A binder for this site on sulfide dehydrogenase from Gammaproteobacteria has to cover nonpolar side chains while accommodating the polar groups between them. Isoleucines and prolines lie among glutamines, a serine and a glutamate, mostly on loops and partly on helices. Burying the nonpolar groups calls for a close match in shape, whereas burying a polar group usually costs energy unless it finds a hydrogen-bonding partner.

The target sequence is: MRMIFTLAACAGLMSGPILADELFNQGKDVFQQLAQPSCSICHTLNDAGSSGEIGPKLDDLKPTAEQVANAVTGGVGIMPAFEETLSAEQIKAVAHYVSTASRQ

The binder is a 116-residue nanobody (VHH), with the starting sequence: QLQLVESGGGLVQAGGSLRLSCTASGSVILMGWFRQGPGKEREFVAVIWIRDGNTYYVDSVKGRFTISRDNAKNTLYLQMNSLKSEDTAVYYCAALSTENPHEFYWGKGTRVTVSS

Structure prediction before any mutation:
């Protein structure tokens, strides 16, 4: 008589991935919707479904989260600064999103 | 809904000049030019921010093309000098409206043909 106890396997699958996705999903929303203008206008990032040609292709550039946060905060060349229109939390979220999504 | 009307396209000999115009029907924050050559994907050419007048160009047109704007007329210009056969394309005006800043509105395009 073999009793298979499967209860332990279910608990490990539900907690970790959901928490990791929240900052990523917040950053994706900033990228696509909340930034004004949206990042999608100027940048290609395959995960976002964007094909903007004005700025560098982020899938090729593969910026670090720090590089993204600095550029979004203060601007770079034609890229405007967003520190007056995005919160620090939103900048952190989009920096995490871009650095992660560009390396997929 | 924002409307964009281009004009100024035509046939020009290599080395010549042409000036494109685009008039916007409403408030905009960014305007620019894109082009699509025969058998090619549409590509960025030049853009100007309305707020500060900052401009940016694709490398292949730097020093030859100048983007500018007349704010009173709500009109975008592209002065194209030293034209090459590779500049042959349909040129599209594009803009971000103040009301919808997450997608471009597009003009119908104006055709530029550069003959050798």

Residues are numbered sequentially along each chain, not by an antibody convention. All structures and binding effects described here are predicted by computation, and none has been measured in the laboratory. Each trial applies one or more edits to the incumbent, the best design so far, and is judged against it.

Trial 1 makes the edit L96H, replacing a binder leucine that rests against the helical target residue I41. Bearing this substitution, the binder is predicted to bind less strongly, and the starting design stays. No reliable bound structure emerges for the variant, but a polar imidazole is plausibly a poorer partner than leucine for an isoleucine side chain.

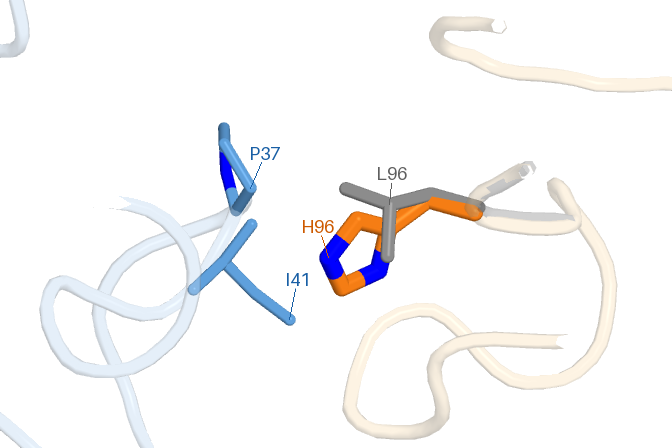
L96H is laid onto the earlier design's pose near target P37 and I41, with the old side chain in gray, the new one in orange and target residues in blue. Throughout, dashed lines are the polar contacts of just the one model drawn; the text goes by what most predictions agree on, which may be fewer bonds.

Trial 2 combines L96W, again opposite target I41, with P101L, at a proline that grazes target P37, S38 and I41. The pair lowers predicted affinity and is set aside. The model cannot place this variant with confidence. Tryptophan may be too bulky for the space beside target I41, although its effect cannot be separated from that of P101L.

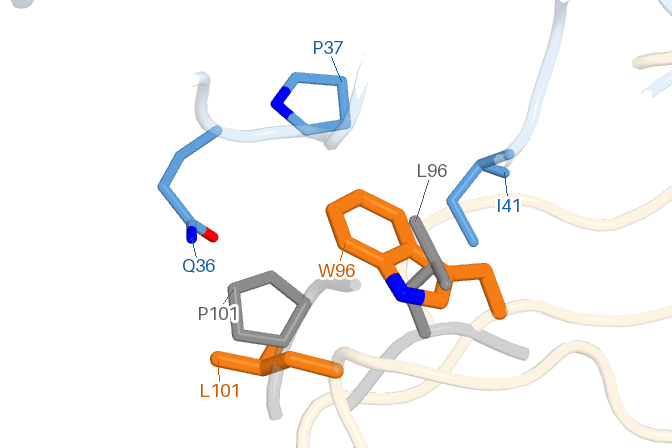
L96W and P101L are shown with target Q36, P37 and I41.

In trial 3, F104L replaces an aromatic ring that lies against target I41 and I54. The edit leaves predicted binding about unchanged, and the incumbent keeps F104. Leucine holds the contact with target I41 but loses that with I54, which suggests that an aliphatic side chain reaching only the former is sufficient.

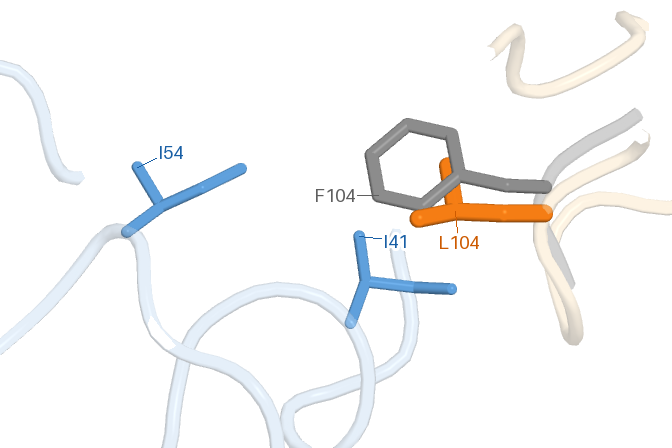
F104L is shown with target I41 and I54.

Trial 4 pairs L30V with R51T. Binder L30 only brushes target I41, and binder R51 has no persistent contact with the target. In silico, the variant's affinity declines relative to the incumbent, and neither edit is kept. Its binding geometry is uncertain, and the sparse original contacts do not explain the loss.

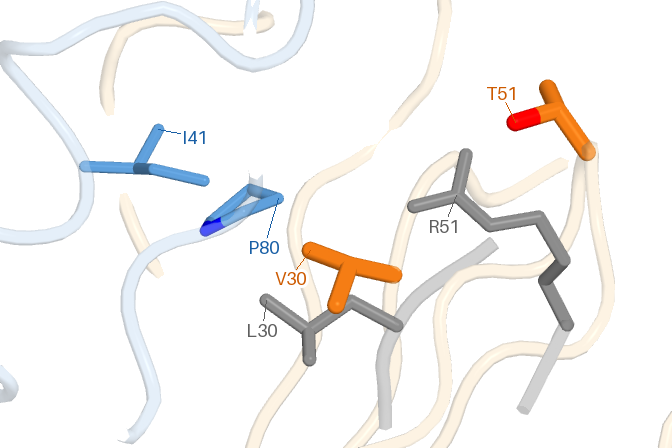
L30V and R51T are shown with target I41 and P80.

Trial 5 introduces N54H and H102S. Binder N54 lightly touches target G77 and I78, while binder H102 skims target Q32, Q33, S38 and I41. The computed verdict is weakened binding, so the incumbent stands. With no dependable model of the complex, the loss cannot be traced to either edit.

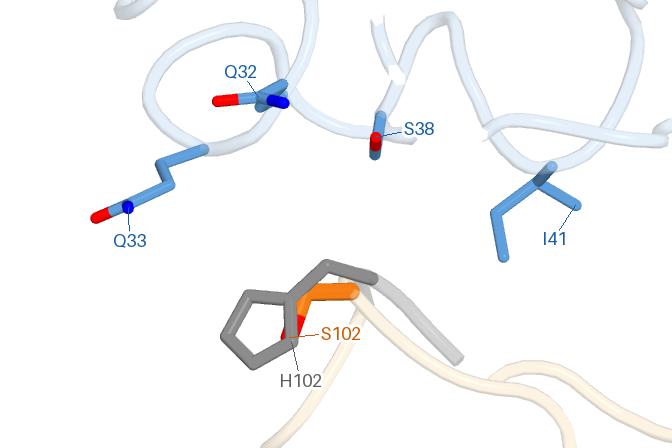
H102S is shown with target Q32, Q33, S38 and I41.

Trial 6 changes that asparagine alone, through N54W, at the fringe of target G77 and I78. In terms of predicted binding, this is a step backward, and the asparagine stays. The bound arrangement is again unresolved, though a large indole may be hard to fit against this target loop.

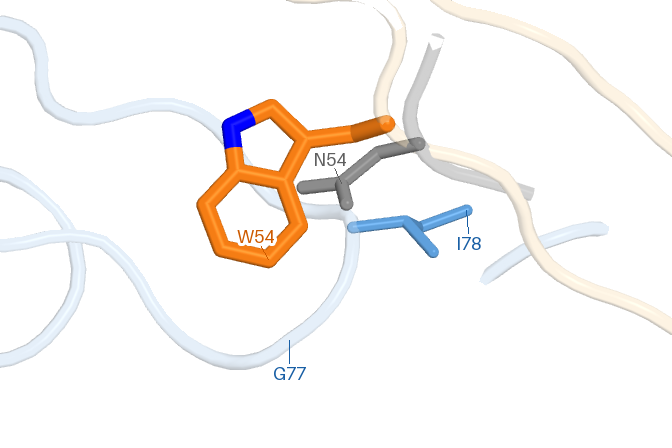
N54W is shown with target G77 and I78.

Trial 7 applies L96V to the leucine that meets target I41. With this substitution, the binder is predicted to bind far more strongly, and the variant becomes the incumbent. Valine still packs against target I41, and elsewhere binder I29 now meets target P37 and binder N54 settles onto target I78. A shorter nonpolar side chain probably lets the surfaces approach more closely. That reading also fits the losses with the larger histidine and, less directly, with tryptophan.

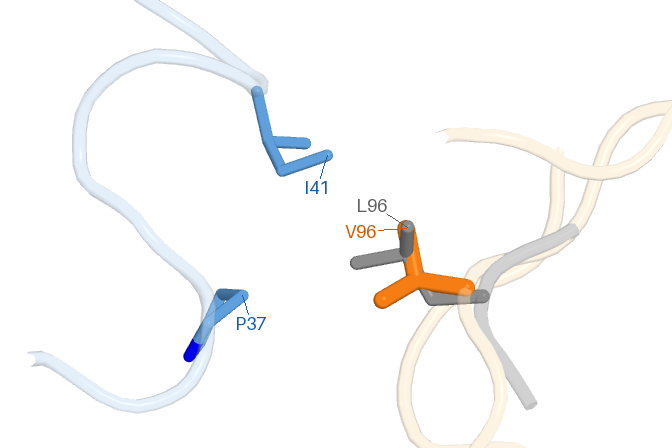
L96V is shown with target P37 and I41.

In trial 8, W49Y replaces a tryptophan that spans target P37, I78 and P80 and hydrogen-bonds to the backbone of I78. The effect is a large drop in predicted affinity, and W49 is retained. The tyrosine variant has no trustworthy bound structure. Although still aromatic, tyrosine offers less nonpolar surface and holds its hydrogen-bond donor in a different place, so it probably cannot perform both roles of the indole.

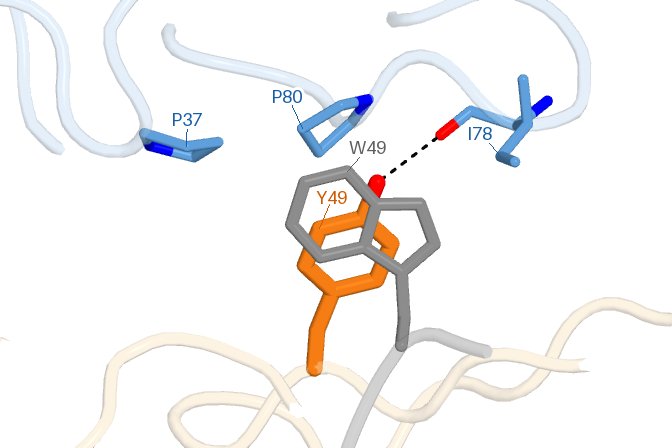
W49Y is shown with target P37, I78 and P80.

Trial 9 makes the edit P101Q. In the incumbent, this proline lies against target Q36 and P37 and shares a backbone-to-backbone hydrogen bond with target S38. P101Q strengthens predicted binding and is carried forward. Glutamine keeps the hydrogen bond and the contact with target P37, but no longer packs against Q36. The contacts therefore do not explain the gain, which may come from releasing proline's constraint on the binder loop.

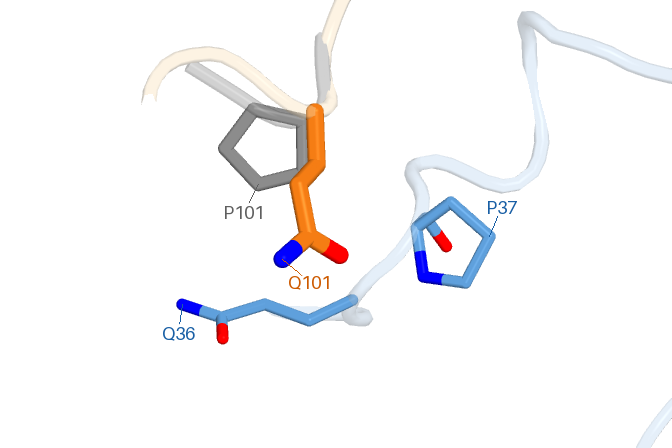
P101Q is shown with target Q36 and P37.

Trial 10 combines Q101P with E103G. Binder Q101 contacts target P37 and the backbone of S38, whereas binder E103 barely reaches target I41. Computed affinity declines relative to the incumbent, and both edits are discarded. Proline keeps those contacts and regains target Q36, binder H102 gains a hydrogen bond to target S38, and binder F44 stops packing against target E53. The decline agrees with the preference for glutamine in trial 9, though the glycine may also contribute.

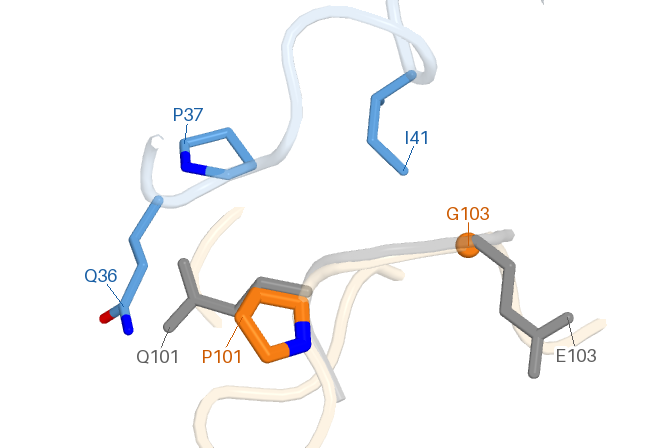
Q101P and E103G are shown with target Q36, P37 and I41.

In trial 11, N54V replaces the binder asparagine that now rests on target I78. The prediction is essentially unchanged binding, and the incumbent remains. Valine makes only slight contact with target I78, while binder V47 gains packing there and binder F44 loses its packing on target E53. These shifts may offset one another, and the position appears to accept a compact replacement more readily than a large ring.

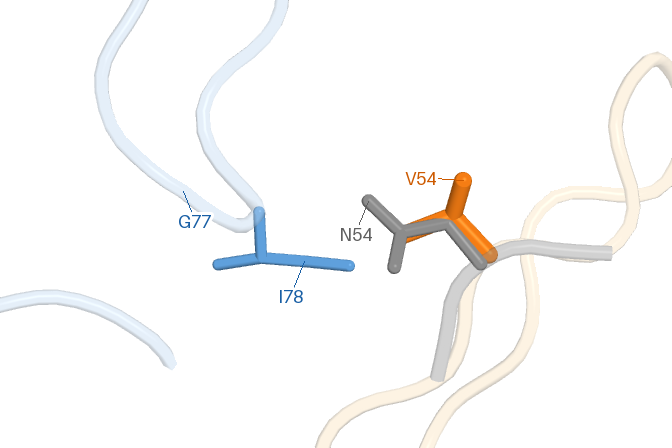
N54V is shown with target G77 and I78.

Trial 12 joins I29P, at an isoleucine packed against target P37, to E103G, at the glutamate that grazes target I41. For modelled binding this is a large step backward, and the pair is dropped. Proline has no lasting contact with the target, while glycine remains marginal to target I41. Lost packing or a distorted backbone at binder position 29 is a likely cause. Both variants containing E103G fare worse, however, so added flexibility there could share the responsibility.

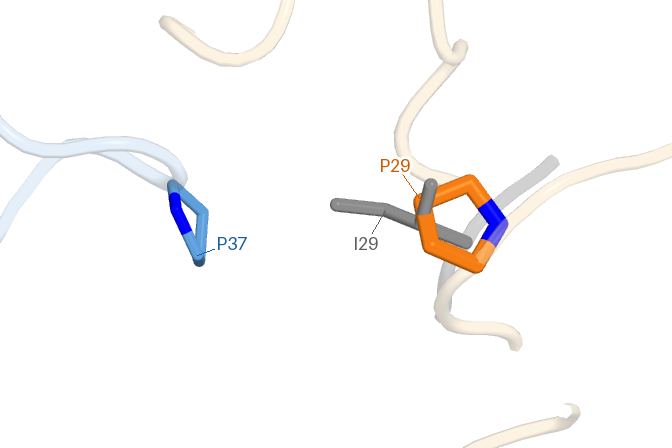
I29P is shown with target P37.

Trial 13 applies Y56R to a tyrosine lying across target I54 and I78. Carrying arginine, the binder is expected to bind with about the same strength, and Y56 stays. Arginine packs against both isoleucines and hydrogen-bonds to the backbone of target I54, while binder N54 gains a hydrogen bond to the backbone of target G77. The arginine's methylene groups may stand in for the ring, with the new bonds only repaying the cost of removing water from polar groups.

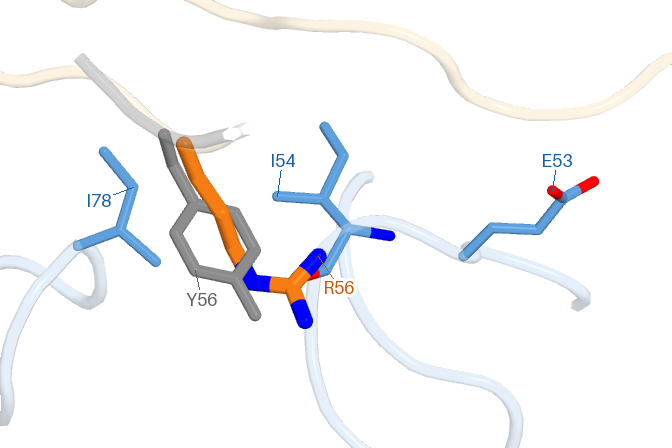
Y56R is shown with target E53, I54 and I78.

Trial 14 introduces H102T and E103S. Binder H102 now hydrogen-bonds to the backbone of target Q32 and leans on target Q33, and binder E103 still skims target I41. Together the edits raise predicted affinity, and both enter the incumbent. Threonine gives up the hydrogen bond and packs against target Q33 and S38, serine stays peripheral, and binder F44 loses its packing on target E53. Smaller polar side chains may fit this edge better, or removing the negative charge may help, but neither edit can be credited alone.

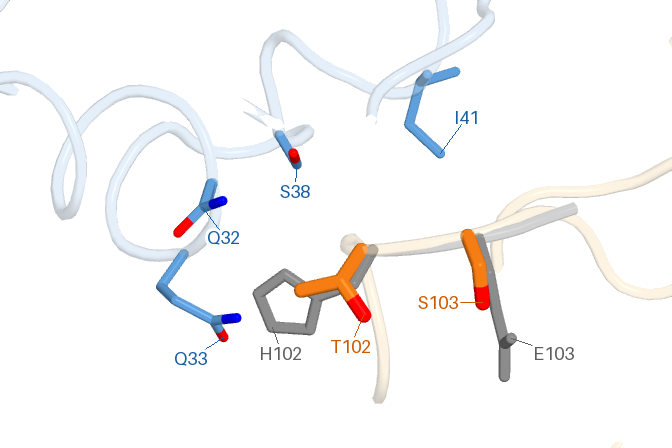
H102T and E103S are shown with target Q32, Q33, S38 and I41.

Trial 15 tests Q101P by itself, at a glutamine that currently contacts target Q36 and P37 and forms the backbone hydrogen bond with target S38. The edit weakens predicted binding, so Q101 is kept. Proline preserves that bond and the contact with target Q36 but loses P37. Because proline was also disfavored when it did touch target P37, backbone restriction is a more consistent explanation than the missing contact.

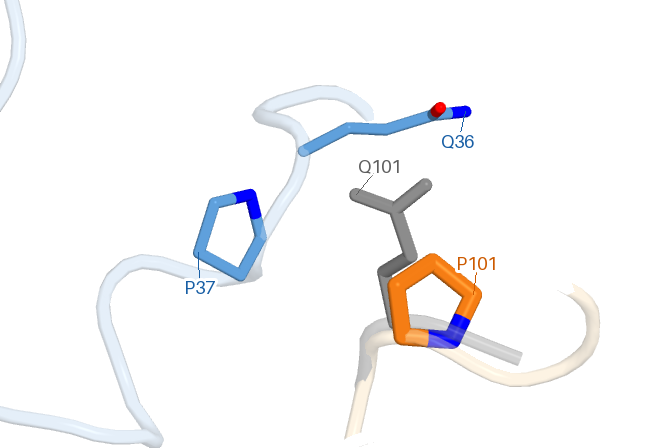
Q101P is shown with target Q36 and P37.

In trial 16, Y56H replaces the tyrosine that bridges target I54 and I78. In silico, the variant's affinity is on par with that of the incumbent, which stays. Histidine packs against target I78 alone. Tyrosine, arginine and histidine all share this contact, suggesting that it may be enough at this position.

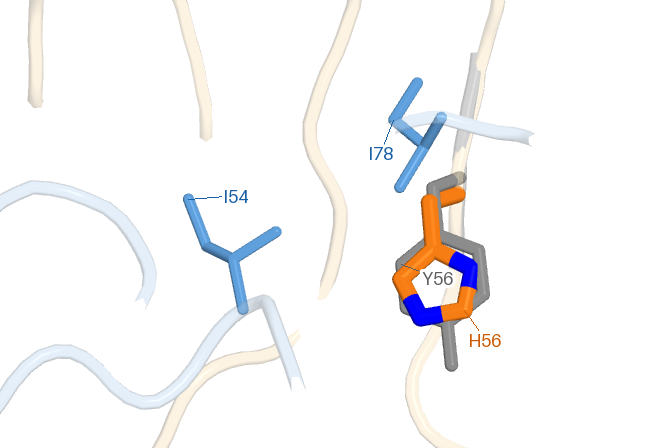
Y56H is shown with target I54 and I78.

Trial 17 combines W49P with Y56W. Binder W49 covers target P37, I78 and P80 and bonds to the I78 backbone, and binder Y56 contacts target I54 and I78. The computed verdict is greatly weakened binding, and neither edit is kept. Proline scarcely reaches target I78. The new tryptophan retains both isoleucine contacts and adds a hydrogen bond to the backbone of target I54, and binder F44 regains packing on target E53. Given trial 8, losing the indole at position 49 is the likelier cause, although Y56W is not tested alone.

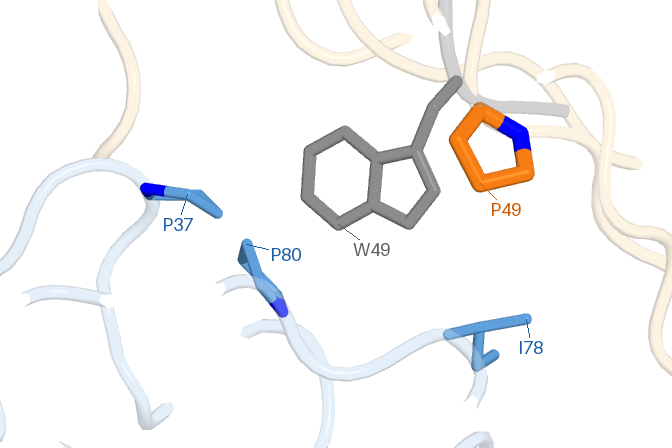
W49P is shown with target P37, I78 and P80.

Trial 18 makes the edit T55L, at a threonine in only glancing contact with target I78. In terms of predicted binding, it is neither a gain nor a loss, and T55 is retained. Leucine touches target I78 just as lightly, so its extra nonpolar surface probably goes unused.

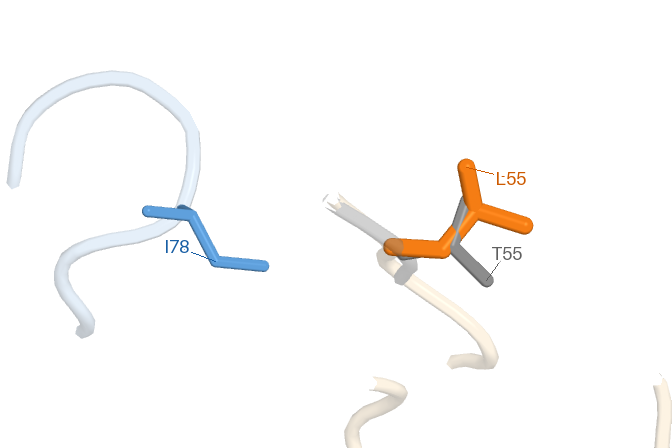
T55L is shown with target I78.

The best design of the series is the variant from trial 14, which carries L96V, P101Q, H102T and E103S. It is predicted to bind far more strongly than the starting design, and its interface is modelled with confidence.

Its sequence is: QLQLVESGGGLVQAGGSLRLSCTASGSVILMGWFRQGPGKEREFVAVIWIRDGNTYYVDSVKGRFTISRDNAKNTLYLQMNSLKSEDTAVYYCAAVSTENQTSFYWGKGTRVTVSS

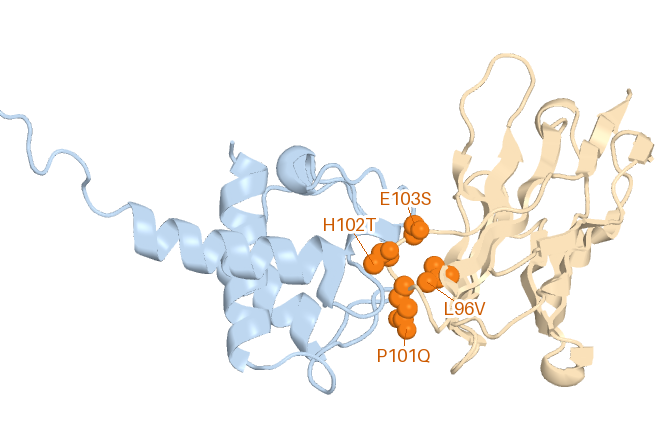
The whole final complex is shown with the target in pale blue, the binder in pale orange and the side chains that differ from the start as orange spheres.

The predictions favor a binder that covers the target's isoleucines and prolines with nonpolar side chains of closely matched size. The clearest preferences are tryptophan at binder position 49, which spans target P37, I78 and P80 while bonding to the backbone, and a compact valine at position 96 against target I41. Around them, binder I29 meets target P37, binder V47 and F44 meet target I54, and F44 also makes a backbone hydrogen bond to target E53. Binder N54 rests on target I78 and bonds to the backbone of target G77. Along the more polar edge, near target Q33, Q36 and S38, the predictions favor glutamine at binder position 101, followed by threonine and serine as a pair.

There is more latitude at binder position 56, which accepts arginine or histidine, at 54, which accepts valine, and at 55 and 104, which accept leucine. The predictions argue against replacing binder W49, against histidine at 96, tryptophan at 54 and proline at 101, and, less certainly, against tryptophan at 96, proline at 29 and glycine at 103. Added bulk or an extra hydrogen bond does not in itself improve computed binding at this site, where fit appears to matter more.